User: The site I am looking at on a fungal cyanate hydratase includes a tryptophan at the very end of the chain. How does this 65-residue minibinder sit against it?

Target: MSLATLDATQHPNLPASAATLFKAKAHKKLSFEQIAQHIGRNEVATAALFYGQAKASPEDIQKLSELLNISPQVLEEQLSGFPDRGRSVEMPPKEPLIYRLYEIVQNYGYAYKAVLNEKFGDGIMSAISFSTKVEKETDADGNNWAVITLRGKW

Starting binder: SDDKKVLVFVFKDDDNNYTVIVITAKKDKDDPDEWDVKITIIFGRSKSGKLDWKFMGKLIKRLTQ

Modelled complex:
């Protein structure tokens, strides 16, 4: 099974913690699913920690340090700041899978907003209660379907 | 019912890539001014060029529960 690795073209735009965490993940041969189970976070939320796109708690740092055999001092230093979610990746993205997700928002985002507003009134999905999940479903013909769920309060 | 609303969108491109978007909203039991919203994006390529509606229907039903 191939594991996610840090793309060299992304490395200069990511915090030092991304290199540290991905190196240890590769050394331990751990998937994001395995790491998420150990630290008690959702799989995508765990990956966001590795990319510097989520804030790490002191508990997250402790559990990652223990699991990945990284000095807690190193992780505390590298993860002490707030994530810069808006500047870490150029938009629109060039990576084909990420561009497909961007394309859905570009093509349908305002249509979804209009329909959601008619049905539920003015609002937005809460970032505080937000969660996301990725699953795979296979039909009888052997086609693989990606299933991405976004959930939050309105 | 007024306590639950479901929307389904289906899109297909020329290469038999499907995008199915399912939006489910349920009123919060404890706060009637708040909705629990779930947006699910299902995408993949159909080898036959047709969507298996028995499979997709079961999947959508599970996602909207």
């Amino acid at each position: 099974m191939s594991l996610a690795t840090l793309d060299a073209t992304q490395h200069p735009n990511l915090p030092a913690s991304a290199a540290t965490l991905f190196k240890a993940k590769a050394h331990k041969k751990l998937s994001f699913e395995q790491i998420a189970q150990h630290i008690g976070r959702n799989e995508v939320a765990t990956a966001a920690l590795f990319y510097g796109q989520a804030k790490a708690s002191p508990e997250d740092i402790q559990k990652l340090s223990e699991l990945l055999n990284i000095s807690p001092q190193v992780l505390e230093e590298q993860l002490s700041g707030f994530p810069d979610r808006g500047r870490s990746v150029e938009m629109p993205p060039k990576e084909p899978l990420i561009y497909r997700l961007y394309e859905i928002v570009q093509n349908y985002g305002y249509a979804y907003k209009a329909v959601l507003n008619e049905k539920f009134g003015d609002g937005i999905m809460s970032a505080i209660s937000f969660s996301t999940k990725v699953e795979k479903e296979t039909d009888a013909d052997g086609n693989n379907w990606a299933v991405i769920t976004l959930r939050g309060k309105w | 019912s007024d306590d639950k609303k479901v929307l389904v969108f289906v899109f297909k491109d020329d290469d038999n890539n499907y995008t199915v978007i399912v939006i489910t909203a349920k009123k919060d039991k404890d706060d009637p001014d708040e909705w629990d919203v779930k947006i699910t994006i299902i995408f993949g390529r159909s080898k036959s060029g047709k969507l298996d509606w028995k499979f997709m229907g079961k999947l959508i039903k599970r996602l909207t529960q």

Reply: The binder's third strand pairs backbone to backbone with the target's last strand, from A146 to that tryptophan, W154. Its sheet faces the target's helices, and its own helix lies over the target's E137 and W145. Every structure and outcome here comes from computed predictions, not measurements. Residues numbered up to 65 are the binder's, and higher ones are the target's.

User: L7 rests on V115 and K119, K38 touches T149, and R62 forms a salt bridge with E137. Could L7→F, K38→Y and R62→G give the binder a tighter hold?

Reply: No, the predicted hold stays similar. F7 keeps the same neighbours, Y38 shifts to R151, and G62 loses the bridge, which may be dispensable or offset by the other changes. The starting design remains the running best.

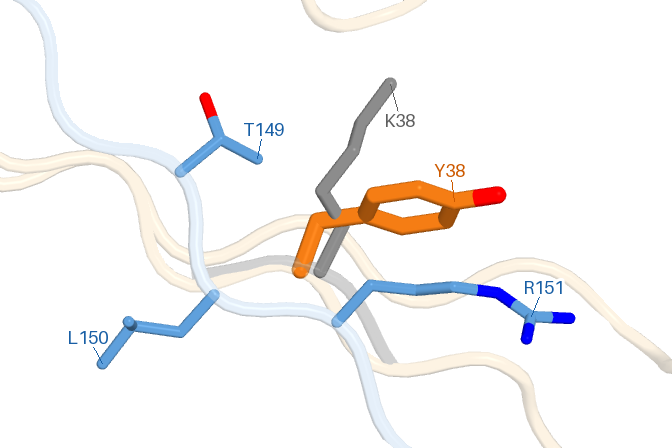
K38→Y near target T149, L150 and R151, with the old side chain gray, the new one orange and target residues blue. Only one of the repeated predictions is pictured each time, with dashes for its possible hydrogen bonds; some don't hold up in repeat predictions, and the text doesn't count them.

User: Along from L7, F9 lies against Y112 and F11 against Y108. For binding, is the L7→I, F9→N, F11→D variant an upgrade or a downgrade?

Reply: A predicted upgrade, and all three carry forward. I7 keeps leucine's partners, N9 only grazes the tyrosines, and D11 hydrogen-bonds to Y108. I23 also reaches Y112, so the sheet may settle better, but this step singles out no change.

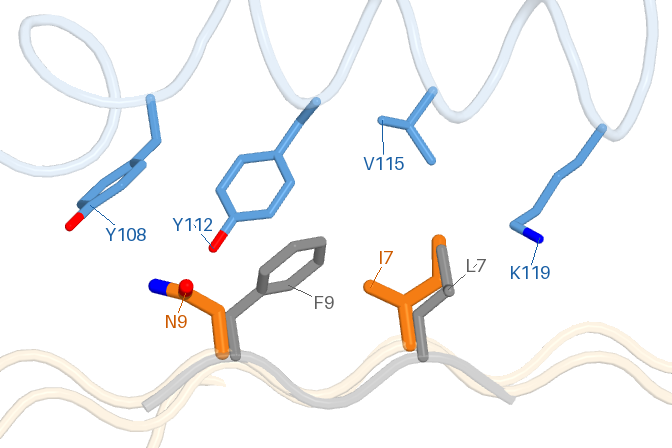
L7→I and F9→N beside target Y108, Y112, V115 and K119.

User: A25 touches F120, and T40 hydrogen-bonds to T149. Is binding diminished with A25→P and T40→H?

Reply: No, it is modelled as undiminished, though neither is kept. P25 still meets F120, and H40 both bonds to and leans on T149. K5 and T19 lose their hydrogen bonds to the target, so gains and losses may cancel.

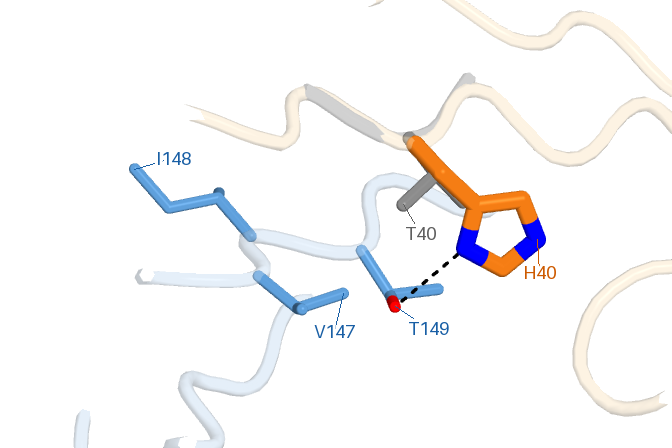
T40→H beside target V147, I148 and T149.

User: F43 nestles among L97, L101, A146 and I148, while L63 touches V147. Could F43→D and L63→G tighten the hold?

Reply: No, the predicted hold is far looser, and both are dropped. The binder cannot be placed with confidence, so its contacts are unknown. Burying a charge in a greasy pocket is probably costly, and glycine may weaken the helix as well.

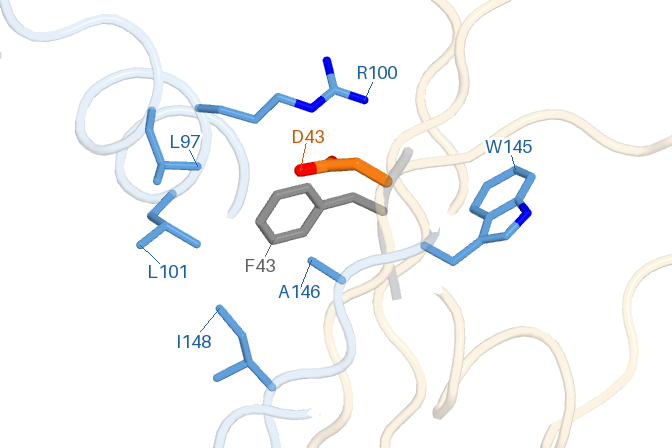
F43→D laid onto the earlier design's pose, near target L97, L101, A146 and I148.

User: I7 contacts V115 and K119, and I21 sits on Y112. Is I7→L with I21→V an upgrade or a downgrade?

Reply: Neither; a computed sideways move that leaves the running best alone. Both replacements keep the same partners, suggesting some latitude in the shape of these nonpolar side chains.

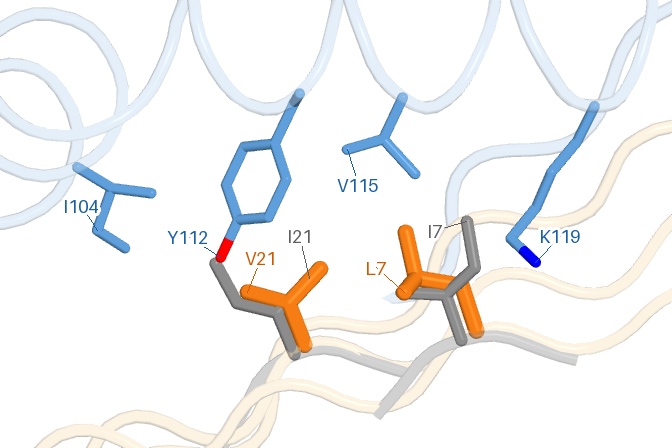
I7→L and I21→V near target I104, Y112, V115 and K119.

User: D11 hydrogen-bonds to Y108, as T40 does to T149. Do D11→F and T40→H diminish binding?

Reply: No, predicted binding is about level, and neither is adopted. F11 touches Y108 without the hydrogen bond, while H40 keeps its bond to T149 and adds packing. The bond to Y108 seems inessential, at least alongside H40.

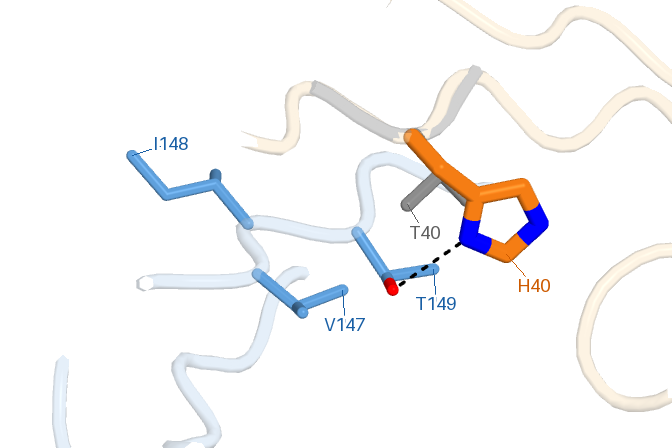
T40→H opposite target V147, I148 and T149.

User: I39 presses against M125 and pairs with the backbone of L150. Could I39→K give a tighter hold?

Reply: No, a looser hold is predicted, so isoleucine stays. K39 keeps both interactions, so the contacts alone do not explain the loss. A likely cost is putting a charge in nonpolar surroundings.

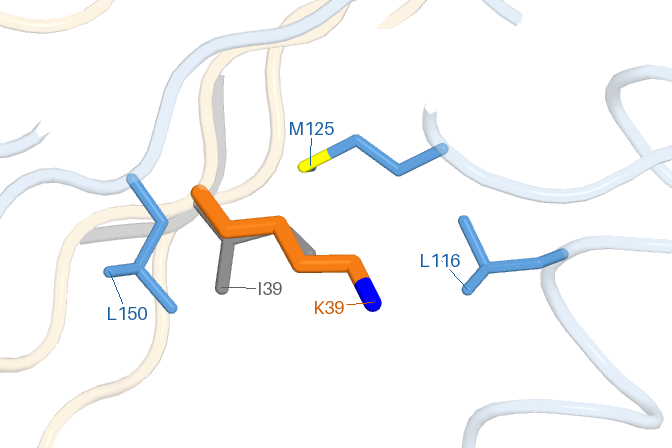
I39→K among target L116, M125 and L150.

User: D13 has no steady partner on the target. Is D13→Y, together with I39→M at that M125 contact, an upgrade or a downgrade?

Reply: Neither, by the predictions, and the running best stands. Y13 reaches R100 and hydrogen-bonds to E103, while M39 keeps the backbone pairing but leaves M125. One effect may offset the other.

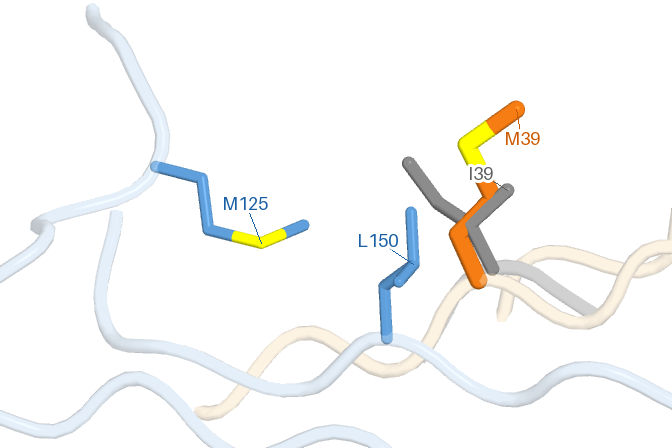
I39→M beside target M125 and L150.

User: V37 touches M125 and W154, and T40 bonds to T149. Is binding diminished with V37→I and T40→H?

Reply: No, it is predicted to be enhanced, and both join the running best. I37 adds F120 to valine's contacts, and H40 again lies against T149. Fuller packing at 37 is a plausible reason, since earlier steps with H40 come out level, but neither change is tested alone.

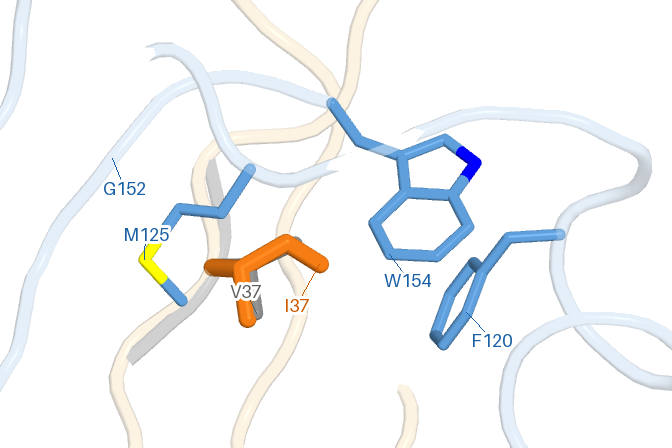
V37→I among target F120, M125, G152 and W154.

User: E34, in a loop, only brushes K153 and W154. Could E34→K tighten the hold?

Reply: No, the modelled hold stays similar, and glutamate remains. K34 just skims W154, probably too peripheral a contact for the charge reversal to matter.

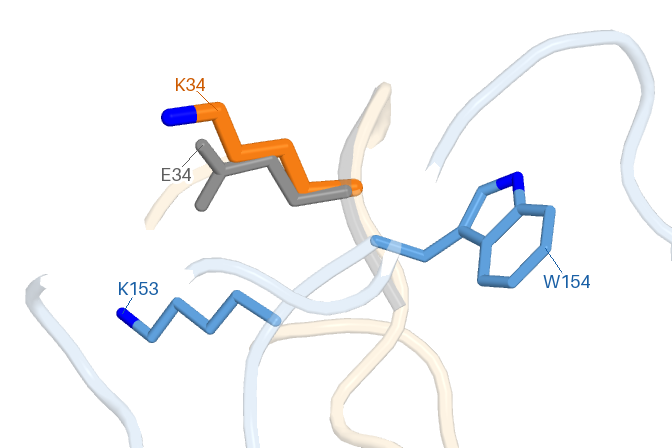
E34→K near target K153 and W154.

User: K38 now leans on R151. Is K38→S an upgrade or a downgrade?

Reply: Neither; predicted binding hardly moves, and lysine stays. S38 makes only faint contact with L150 and R151, while D36 adds packing against R151. The long side chain appears to contribute little.

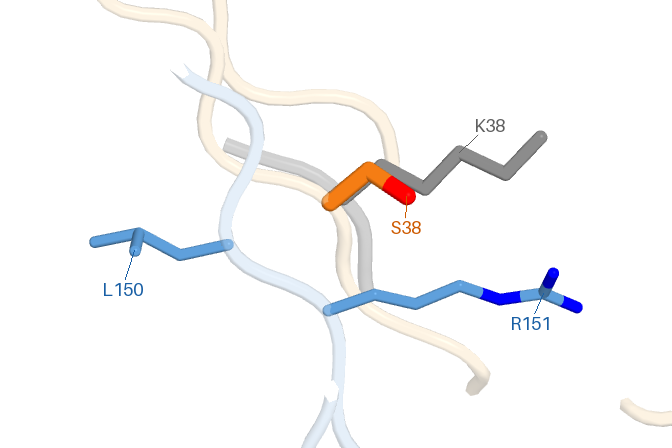
K38→S beside target L150 and R151.

User: I7 now touches K119, and F43 meets L97, A146 and I148. Do I7→V and F43→M diminish binding?

Reply: No, it is computed to be about the same, and neither carries forward. V7 touches V115 and K119, while M43 shifts to L101 and keeps the backbone bond to A146. Both remain nonpolar, which may explain the tolerance.

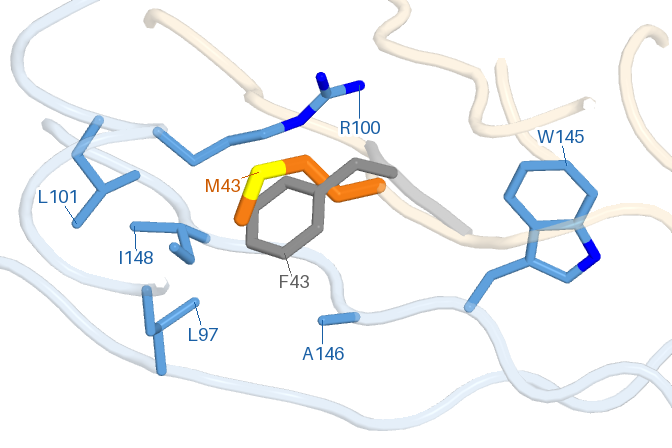
F43→M among target L97, L101, A146 and I148.

User: Could F43→M alone, in that same pocket, give a tighter hold?

Reply: No, the expected hold is again similar, so F43 stays. M43 lies against R100 and L101 with its backbone pairing intact. The pocket seems to accept a flexible hydrophobic chain in place of a ring.

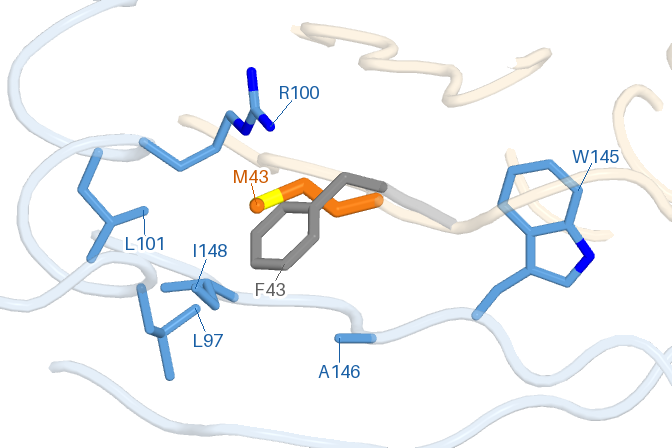
F43→M near target L97, R100, L101 and A146.

User: D36 forms a salt bridge with R151, G44 grazes N144 and W145, and L59 rests on E137. Is the D36→Y, G44→T, L59→K variant an upgrade or a downgrade?

Reply: A large predicted downgrade, and it is discarded. Y36 lies on R151 and K153, T44 bonds to the backbone of N144, and K59 forms a salt bridge with E137. However, the bridges from D36 to R151 and D28 to K153 vanish, and Y18 leaves W145. Those losses may outweigh the gains, though no single change can be blamed.

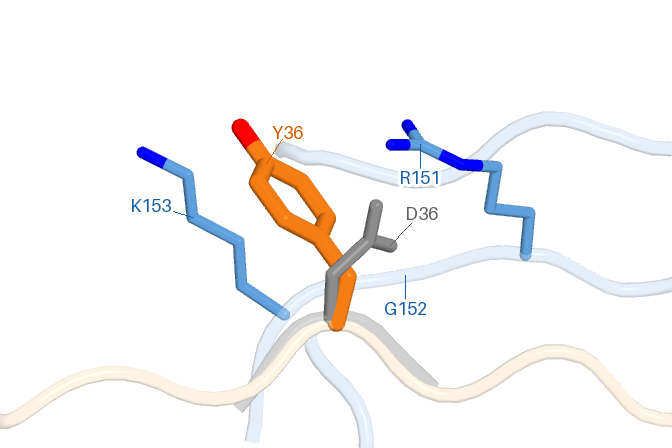
D36→Y beside target R151, G152 and K153.

User: K5 bonds to the backbone of K119 and touches F120, while I37 contacts F120, M125 and W154. Is binding diminished with K5→E and I37→L?

Reply: No, modelled binding is enhanced, and both are kept. E5 forms a salt bridge with K119 and still touches F120, while L37 retains M125 and W154 but leaves F120. Charge attraction may help, as may leucine's shape; this step cannot separate them.

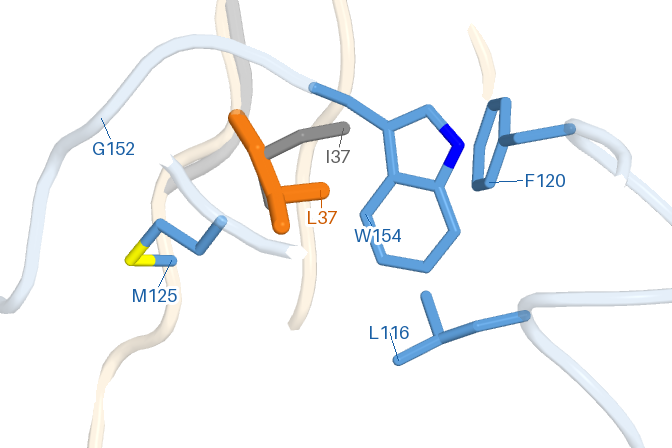
I37→L among target L116, F120, M125 and W154.

User: I7 rests on K119, and L37 on M125 and W154. Could I7→E and L37→N tighten the hold?

Reply: No, the computed hold is looser, and neither is retained. E7 gains a salt bridge with K119, but N37 keeps only its backbone bond to G152, and E5 leaves F120. Another charge pair probably cannot repay the lost nonpolar packing.

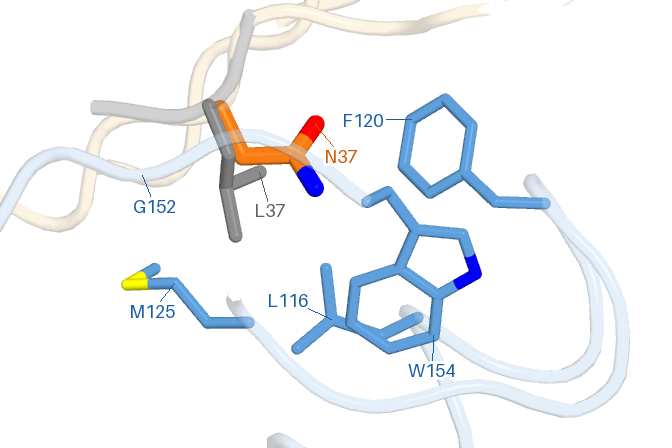
L37→N near target F120, M125, G152 and W154.

User: The binder's W35 lies against F120 and W154, and L51 against W145. Is W35→Y with L51→F an upgrade or a downgrade?

Reply: Neither; a sideways move in the predictions, leaving the running best as it is. Y35 and F51 keep the same partners, suggesting that other bulky side chains can serve at both positions.

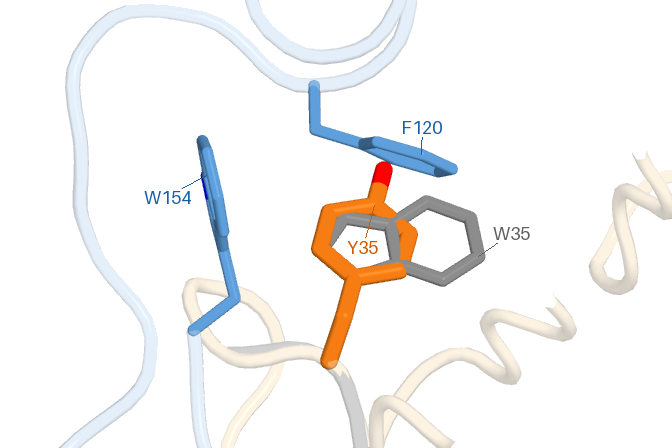
W35→Y beside target F120 and W154.

User: A25 touches only F120. Is binding diminished in the A25→L variant?

Reply: No, it is predicted to be enhanced, making this the running best. L25 reaches both F120 and W154, and elsewhere N9 settles against Y112 and I39 against L150. Leucine probably fills space that alanine leaves open by the two rings.

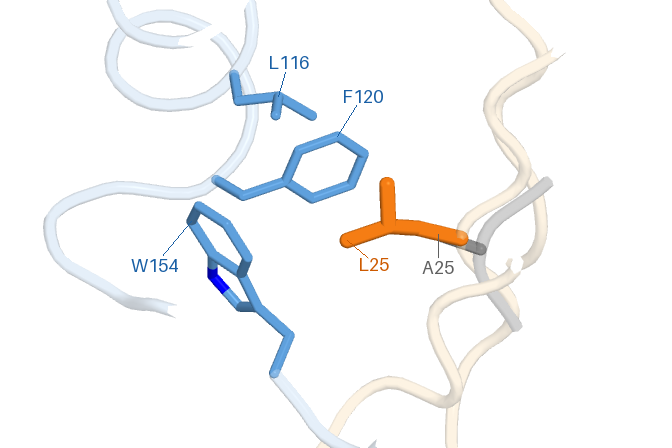
A25→L near target L116, F120 and W154.

User: Which design is best overall?

Reply: The one carrying K5→E, L7→I, F9→N, F11→D, A25→L, V37→L and T40→H. It is predicted to bind far better than the start, with a confidently modelled interface.

Final binder: SDDKEVIVNVDKDDDNNYTVIVITLKKDKDDPDEWDLKIHIIFGRSKSGKLDWKFMGKLIKRLTQ

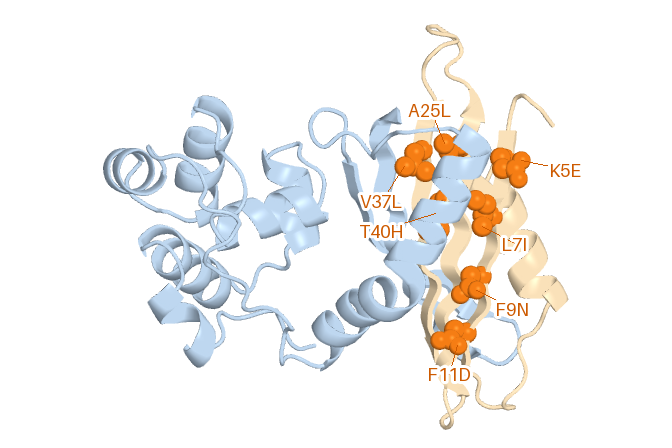
The whole final complex, with the target pale blue, the binder pale orange and side chains that differ from the start as orange spheres.

User: What does this target want from a binder?

Reply: The predictions favor a strand paired with the target's last strand through binder positions 35, 37, 39, 41 and 43, backed by nonpolar side chains. Around the target's F120, M125 and W154, they favor leucine at 25, the one gain traced to a single change, along with an aromatic at 35, leucine or isoleucine at 37, and isoleucine at 39. Phenylalanine or methionine suits 43, near the target's L97 and L101.

At the edges, the favored design has acids at 5, 28 and 36 facing the target's K119, K153 and R151, small polar residues at 9 and 11 by its tyrosines, and histidine at 40, though none of these is tested alone. Bulky residues at 18, 42, 51 and 55 cover the target's W145, while positions 34 and 38 look permissive.

The predictions disfavor lysine at 39. Less certainly, because other changes accompany them, they also disfavor asparagine at 37, aspartate at 43 and giving up the acid at 36. A new salt bridge elsewhere is not enough to rescue either variant that gains one while losing core packing or existing bridges.